# What Does regX3 Ask of a Nanobody?

## The target and its site

What is the target? It is the sensory transduction protein regX3 from Bacillota, a response regulator of the kind bacteria use to turn signals into gene control. The sequence here may be only one domain.

Target sequence: MNTVQQSVYVDGQKKEVTEKEFELLKLLIENKSVTMKKEYLFNTVWGSDSDSEIQTLTVHIKWLREKIEEEPKKPRHIITEWGVGYRFE

What is the binder? It is a nanobody, a single antibody domain that usually grips with three loops, CDR1 to CDR3.

Starting nanobody: EVQLVESGGGLVQAGGSLRLSCVASGITLSSWTQAWYRQPPGNERDWVATIGPIIIFYADSVKGRFTVSRDNAKNTLYLQMNSLEPEDTATYYCWDSKYNIWGQGTLVTVSS

Predicted structure:
């Protein structure tokens, strides 16, 4: 249990996300079709001096996929670019 | 050429409503992400709302009062603003993610 809930609308359906999920998703969607480096995403959302580790980003990507993907294990929107980071489509 | 043109700004009393429009040319809005931003006098540009093909977000300060939408037939982005407050006074801009372009802005003034 982390933080205050935020709301997003996915295909017209209201979904509840944490503050960090919200910030991460906004960053990805506003840079649609651009591969965003893991380090950049992590530092932008959690800051360079945060207590969090880079694995926090991976967990949040998993949580976002569970909320926005029709098939989280076969993502169509949040795409992994292996060795680099993530891209929103 | 790609162009965004905002309109609908003006002077309104607190508690009132206003609808802003952003007409796009040279791009099909429904395929991409757009956002509304606003710049209060003497301050930096703040994010208001984002709309993509499947996802819509709102800033906390406008949730429940503002609604972003698109009319694909008119290739127009809208921002419906209800329950306006003096703190909503700003120049409102639309932004398109594909070309990273902004409109010229439309001034909204909310008087107490």
């Amino acid at each position: 249990m982390n933080t205050v809930q935020q709301s997003v609308y996915v295909d017209g359906q209201k979904k509840e996300v944490t503050e960090k999920e919200f910030e991460l998703l906004k960053l990805l969607i506003e840079n649609k079709s651009v591969t965003m480096k893991k380090e950049y995403l992590f530092n932008t959302v959690w800051g360079s001096d945060s207590d969090s580790e880079i694995q926090t980003l991976t967990v949040h990507i998993k949580w976002l996929r569970e909320k926005i993907e029709e098939e989280p294990k076969k993502p169509r929107h949040i795409i992994t670019e292996w060795g680099v980071g993530y891209r929103f489509e | 050429e790609v162009q965004l043109v905002e309109s609908g700004g003006g002077l309104v009393q607190a508690g009132g409503s206003l609808r802003l429009s952003c007409v796009a040319s040279g791009i099909t809005l429904s395929s991409w992400t757009q956002a509304w931003y606003r710049q209060p006098p003497g301050n930096e540009r703040d994010w208001v709302a984002t709309i993509g093909p499947i996802i819509i977000f709102y800033a906390d300060s406008v949730k429940g009062r503002f609604t972003v939408s698109r009319d694909n037939a008119k290739n127009t982005l809208y921002l419906q603003m209800n329950s306006l407050e003096p703190e909503d006074t700003a120049t409102y801009y639309c932004w398109d993610s594909k070309y990273n372009i902004w409109g010229q802005g439309t001034l909204v003034t909310v008087s107490s």

How are residues numbered? Sequentially along each chain, not by an antibody scheme.

Where does the nanobody sit? In the starting model, it covers a target helix with a greasy face (F22, L25, I29) and charged neighbors (K26, E30), with K32 just beyond. Beside the helix lie the target's strand residues V8 and Y9, then D11, and I68, H77 and F88. The binder's CDR2 supplies most of the contact: F57 lies on the helix, I55 reaches I29, I68 and F88, and I54 and I56 pair backbone to backbone with D11 and Y9.

How sure is any of this? Every structure and every outcome here is computed; nothing was measured. Each mutant is compared with the parent, the best design so far.

## I56V + F57W

Does I56V + F57W in CDR2 sacrifice binding strength? Yes, a large loss is predicted, and the parent stays. In the parent, F57 packs against the target's V8, F22, L25, K26 and I29, while I56 pairs with Y9 through its backbone. The mutant's model settles on no reliable placement. Tryptophan's bulk may be too much for the space F57 fills, but the paired substitutions cannot be separated.

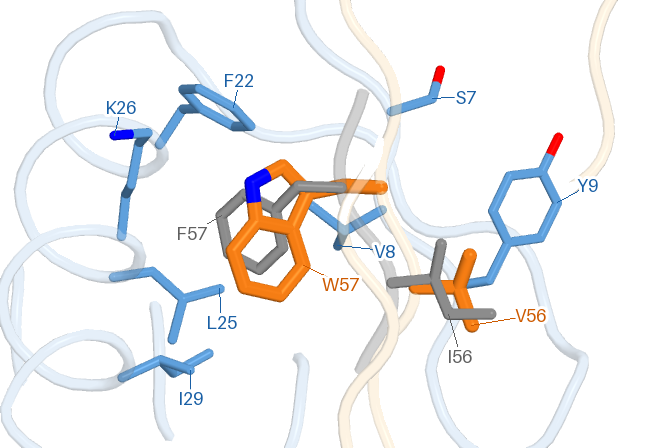
Binder substitutions F57W and I56V near target residues S7, V8, Y9, F22, L25, K26 and I29, with old side chains gray, new ones orange and the target blue. In every panel, a dashed line is a polar contact in that particular model; the text counts only contacts that most of the models share.

## S97K

Does the S97K mutant gain or lose affinity for the target compared with the parent? It is predicted to lose a great deal, so the parent is kept. S97, in CDR3, only grazes the target's E30. Lysine's positive charge might seem to suit that acid, yet the modelled complex becomes unreliable. Repulsion from the target's nearby K32 is possible, though the contacts cannot confirm it.

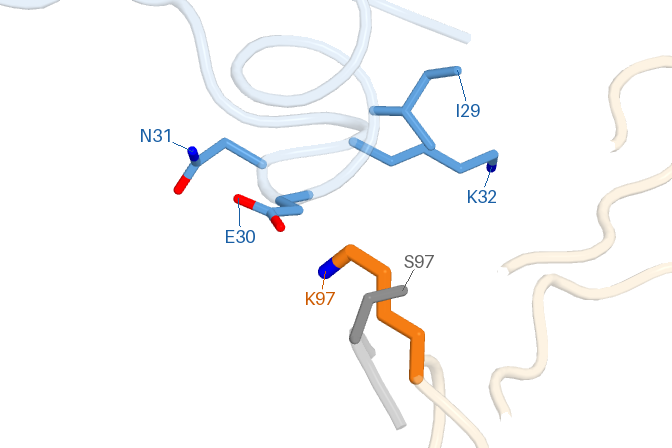
Binder substitution S97K near target residues I29, E30, N31 and K32.

## S97N

Does S97N weaken or strengthen the binder's grip? Neither; the predicted grip is essentially unchanged, and the parent remains. N97 lightly touches the target's I29, E30, N31 and K32, and the binder's W32 also reaches S33. Asparagine is polar but uncharged, which may be why this edge tolerates it.

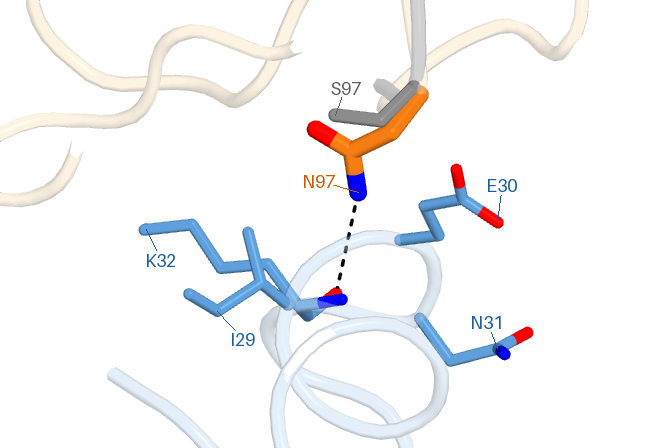
Binder substitution S97N near target residues I29, E30, N31 and K32.

## T33D + Y58R

If T33D + Y58R goes in, does binding go down? Yes, a plain drop is predicted, and the parent stays. In CDR1, the T33 side chain hydrogen-bonds to the backbone of the target's I29 and packs against that residue; in CDR2, Y58 lies on Y9. No dependable pose replaces these contacts. Aspartate's negative charge near the target's E30 may hurt, but Y58R could share the blame.

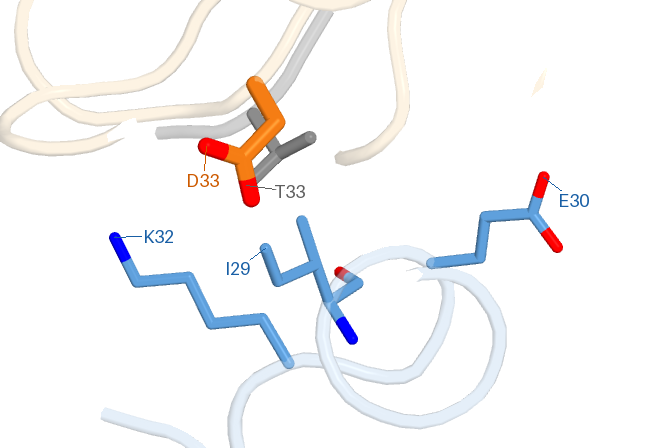
Binder substitution T33D near target residues I29, E30 and K32.

## I56P

Is I56P likely to strengthen binding? No, it probably weakens it severely, and the parent is retained. I56 matters here through its backbone, which pairs with that of the target's Y9. Proline has no backbone N–H and is unusually rigid, so it plausibly disturbs this pairing. The mutant's own placement is too uncertain to show how.

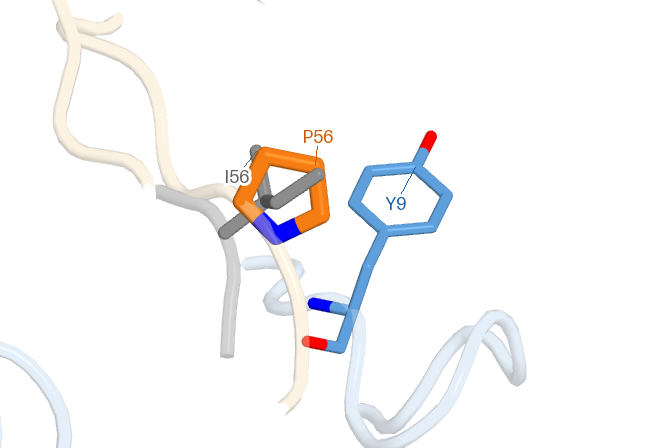
Binder substitution I56P near target residue Y9, with the mutant laid onto the earlier design's pose.

## F57S

Does F57S sacrifice binding strength? Yes, heavily, by prediction; the parent stands. F57 covers the target's V8, F22, L25, K26 and I29. Serine is small and polar, so it probably leaves that greasy surface poorly covered, and the model finds no trustworthy arrangement.

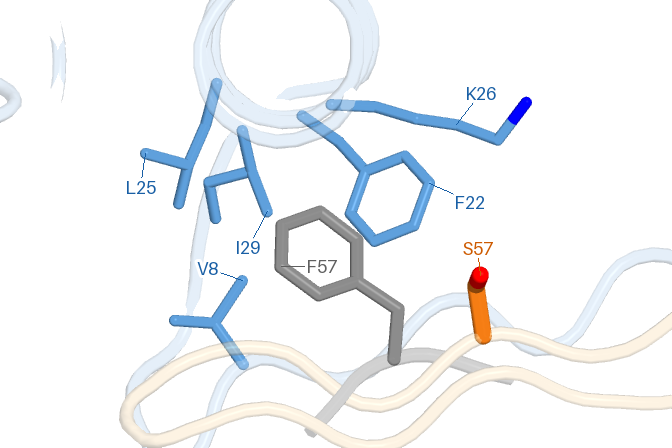
Binder substitution F57S near target residues V8, F22, L25, K26 and I29.

## S31D + Y58L

Does the S31D + Y58L mutant gain or lose affinity? Neither; predicted affinity is about the same, and the parent is unchanged. In CDR1, D31 forms a hydrogen bond to the target's K32 through its backbone, where S31 made only slight contact. In CDR2, L58 gives up Y58's packing on Y9 and merely brushes F22. The gain and the loss may offset each other.

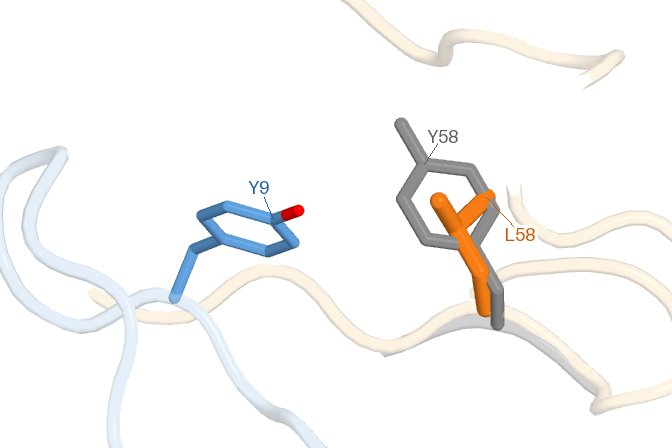
Binder substitution Y58L near target residue Y9.

## P53Y + F57L

Does P53Y + F57L, both in CDR2, weaken or strengthen the grip? It strengthens it, by a large predicted margin, and this mutant becomes the new parent. L57 still packs on the target's V8, F22, K26 and I29, though not L25. The binder's T50 now packs on I29, and Y58 pairs backbone to backbone with S7. Neither P53 nor Y53 holds a steady target contact. Leucine, smaller but still greasy, may fit the helix better; the substitutions were not tested apart, so neither earns sole credit.

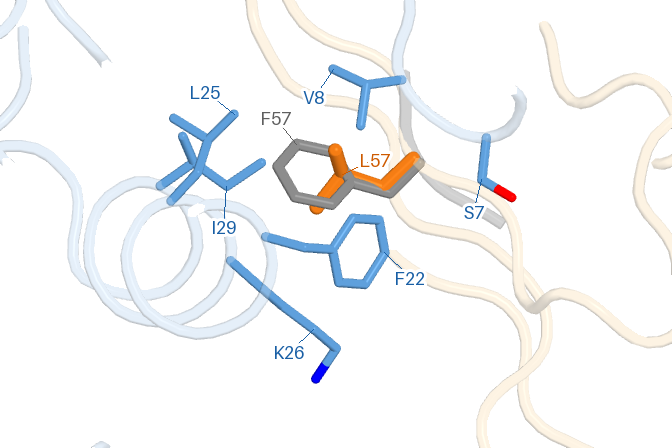
Binder substitution F57L near target residues S7, V8, F22, L25, K26 and I29.

## S31G + L57H

If S31G + L57H goes into this new parent, does binding go down? Yes, far down, by prediction, so the parent holds. S31 had a backbone hydrogen bond to the target's K32, and L57 packed on V8, F22, K26 and I29. Neither contact can be read reliably in the mutant. Histidine is more polar than leucine and probably suits the greasy patch less, though S31G may contribute.

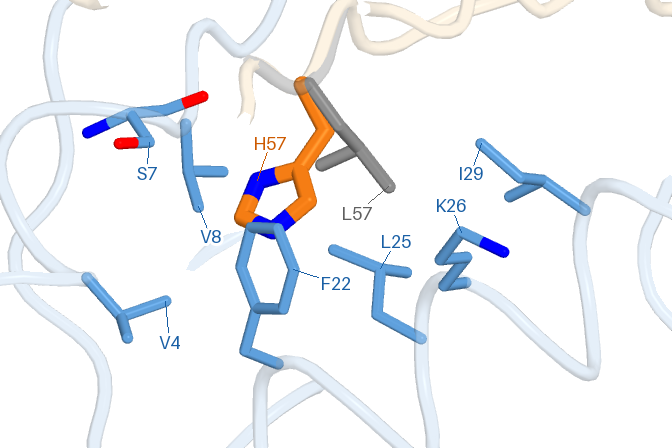
Binder substitution L57H near target residues V4, S7, V8, F22, L25, K26 and I29, with the mutant laid onto the earlier design's pose.

## I54R + W95D

Is I54R + W95D likely to strengthen binding? No, it probably weakens it, and the parent is kept. New contacts do appear: R54 in CDR2 forms a salt bridge with the target's D11 and reaches V10, E69 and E70, while D95 in CDR3 pairs with K32. But the whole pose shifts. T33 loses its hold on I29, S31 its bond to K32, and W95 its packing on E30. The new charge pairs apparently do not repay those losses.

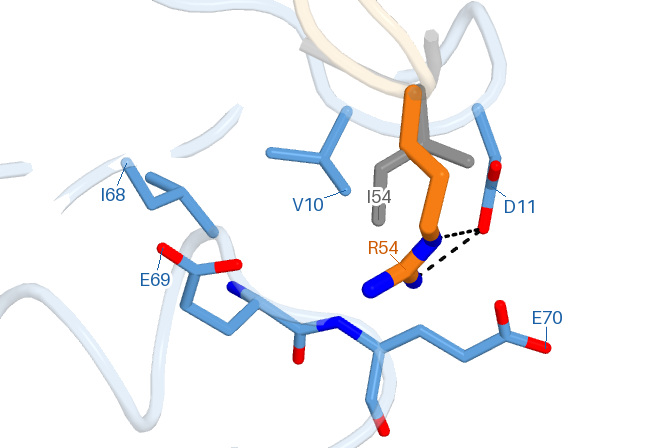
Binder substitution I54R near target residues V10, D11, I68, E69 and E70, with the old binder laid onto the new pose.

## T33N

Does T33N sacrifice binding strength? Yes, a large loss is predicted, and the parent stays. N33 keeps both the hydrogen bond to the backbone of the target's I29 and the packing there, but not T33's packing on E30. Nearby, the binder's T50 loses its contacts with I29 and E30. Asparagine's larger, more polar side chain may disturb this spot, though the contacts only partly account for so large a drop.

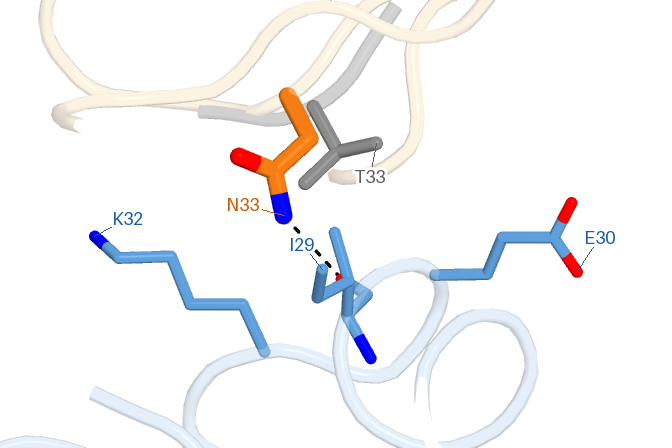
Binder substitution T33N near target residues I29, E30 and K32.

## I55F + S97K

Does the I55F + S97K mutant gain or lose affinity? It loses much of it, by prediction, and the parent is unchanged. I55, in CDR2, packs on the target's L25, I29 and F88. Phenylalanine is greasy too, but bulkier, and may not fit. However, S97K was already harmful alone in the starting design, so I55F cannot be judged from this pair.

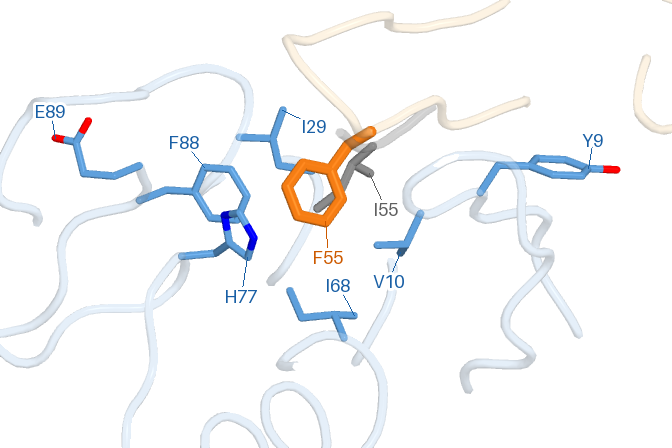
Binder substitution I55F near target residues Y9, V10, I29, I68, H77, F88 and E89.

## T50K + I56F

Does T50K + I56F weaken or strengthen the grip? It weakens it greatly, by prediction; the parent remains. T50 packs on the target's I29 and hydrogen-bonds to E30, while I56 pairs with Y9 through its backbone. The model no longer places either reliably. Lysine's length and charge may sit badly against I29, but the pair leaves the cause open.

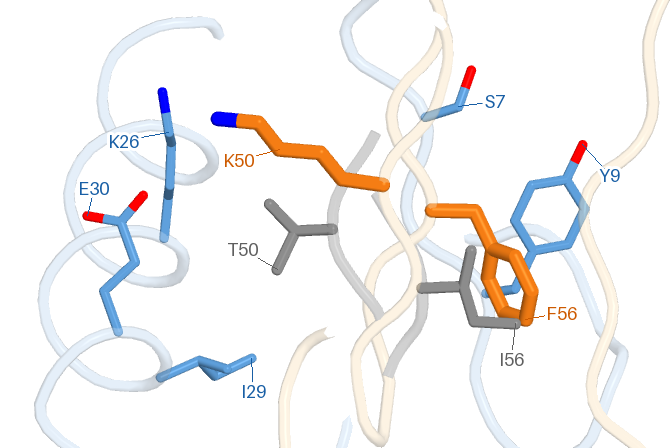
Binder substitutions I56F and T50K near target residues S7, Y9, K26, I29 and E30.

## G52L

If G52L goes in, does binding go down? No, it goes up, by prediction, and this mutant becomes the parent. G52, in CDR2, had no steady target contact; L52 packs on the target's I29, K32 and F88. Y53 now packs on K32, H77 and E89. In exchange, I54 gives up H77, and I55 gives up L25 and I29. Leucine probably helps by adding a greasy side chain where glycine offered none.

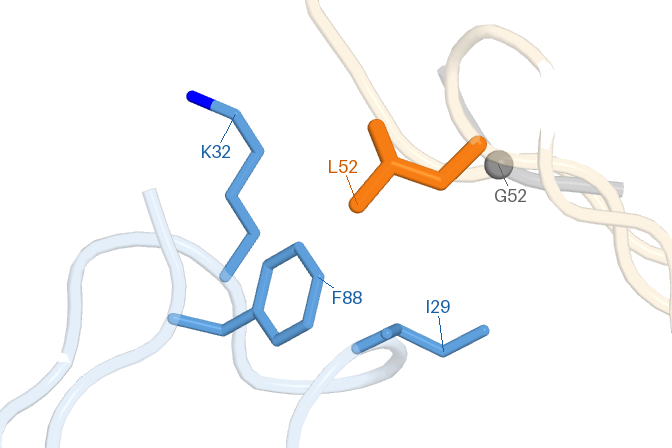
Binder substitution G52L near target residues I29, K32 and F88.

## S31I + L52P

Is S31I + L52P likely to strengthen binding? No, it probably weakens it severely, so the parent stays. I31 keeps the backbone hydrogen bond to the target's K32. P52 still packs on I29 but loses K32 and F88, and the binder's T50 lets go of I29 and E30. Proline's smaller, rigid side chain may cover less here, though S31I is not excluded as a cause.

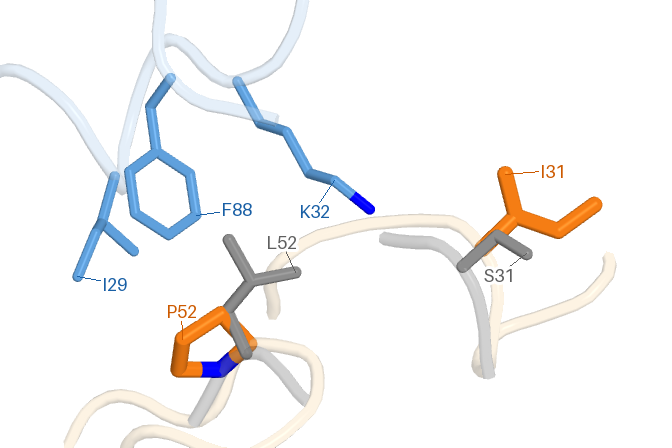
Binder substitutions L52P and S31I near target residues I29, K32 and F88.

## Q34L

Does Q34L sacrifice binding strength? No, predicted strength is preserved, and the parent carries on. Residue 34, in CDR1, has no steady target contact before or after. T33 loses its packing on the target's E30 and T50 its hydrogen bond there, so those contacts appear dispensable in this setting.

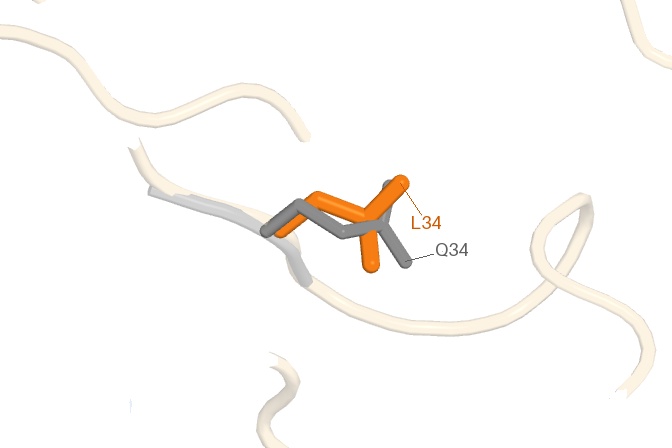
Binder substitution Q34L, with no target residue close enough to be drawn.

## S97A

Does the S97A mutant gain or lose affinity? Neither; the prediction is about level, and the parent is retained. A97 grazes the target's E30 much as S97 did. S31's backbone bond to K32 disappears without a clear penalty. The serine hydroxyl seems to add little.

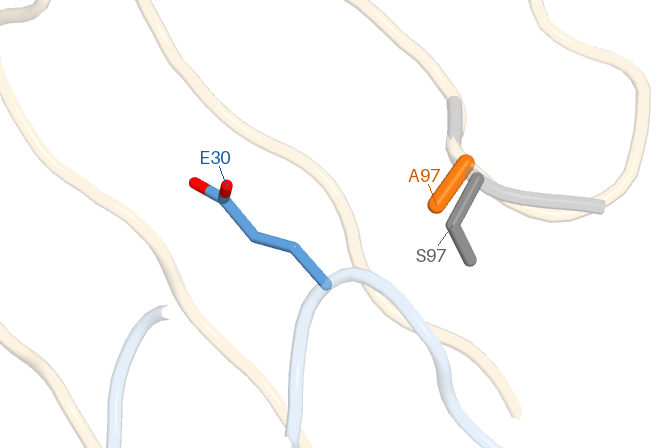
Binder substitution S97A near target residue E30.

## S31G + L57S

Does S31G + L57S weaken or strengthen the grip? It weakens it greatly, by prediction, and the parent stays. L57 had packed on the target's V8, F22, L25, K26 and I29, but the mutant has no dependable pose. Small, polar serine probably covers that patch poorly, as F57S suggested in the starting design; S31G may add to the harm.

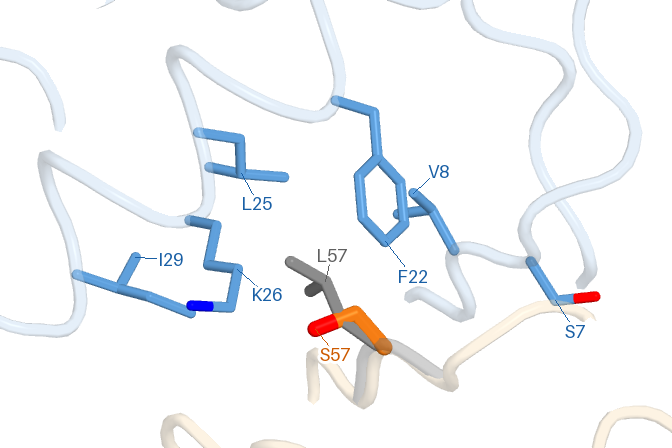
Binder substitution L57S near target residues S7, V8, F22, L25, K26 and I29, with the mutant laid onto the earlier design's pose.

## The best design

Which design comes out on top? The G52L mutant, which also carries P53Y and F57L. Its predicted binding is far stronger than the starting nanobody's.

Final nanobody: EVQLVESGGGLVQAGGSLRLSCVASGITLSSWTQAWYRQPPGNERDWVATILYIIILYADSVKGRFTVSRDNAKNTLYLQMNSLEPEDTATYYCWDSKYNIWGQGTLVTVSS

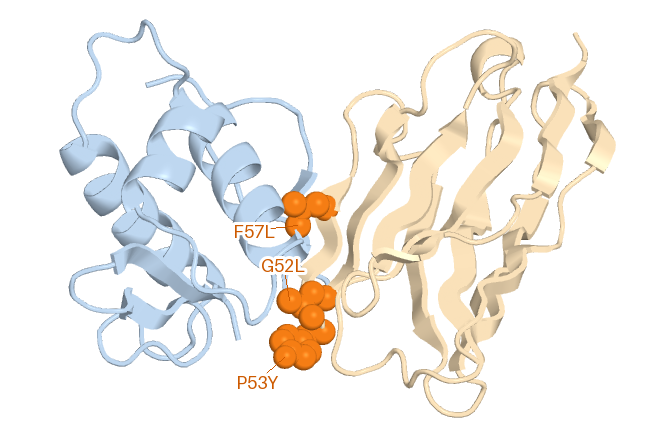
The whole final complex, with the target pale blue, the binder pale orange and the side chains that differ from the start shown as orange spheres.

## What this target wants

Which positions carry the interface? Mostly CDR2, with help from T33 and W32 in CDR1 and W95 in CDR3. The predictions favor a greasy side chain of moderate size at binder position 57, over the target's V8, F22 and I29. Leucine appears in the best design and phenylalanine served the start; serine fails alone, while tryptophan and histidine fail only in pairs.

What suits the neighbors? Leucine at 52 is favored, reaching the target's I29, K32 and F88. Tyrosine at 53 is promising, but its share of the gain is unproven. Position 56 needs a backbone free to pair with Y9, so avoid proline. Keep T33: asparagine is harmful alone, and aspartate did poorly in a pair.

What else should be avoided? Lysine at 97, where small or uncharged polar residues are tolerated. Be wary of trading settled contacts for new salt bridges, as I54R + W95D did. I55 and T50 are best left alone until their substitutions are tested singly.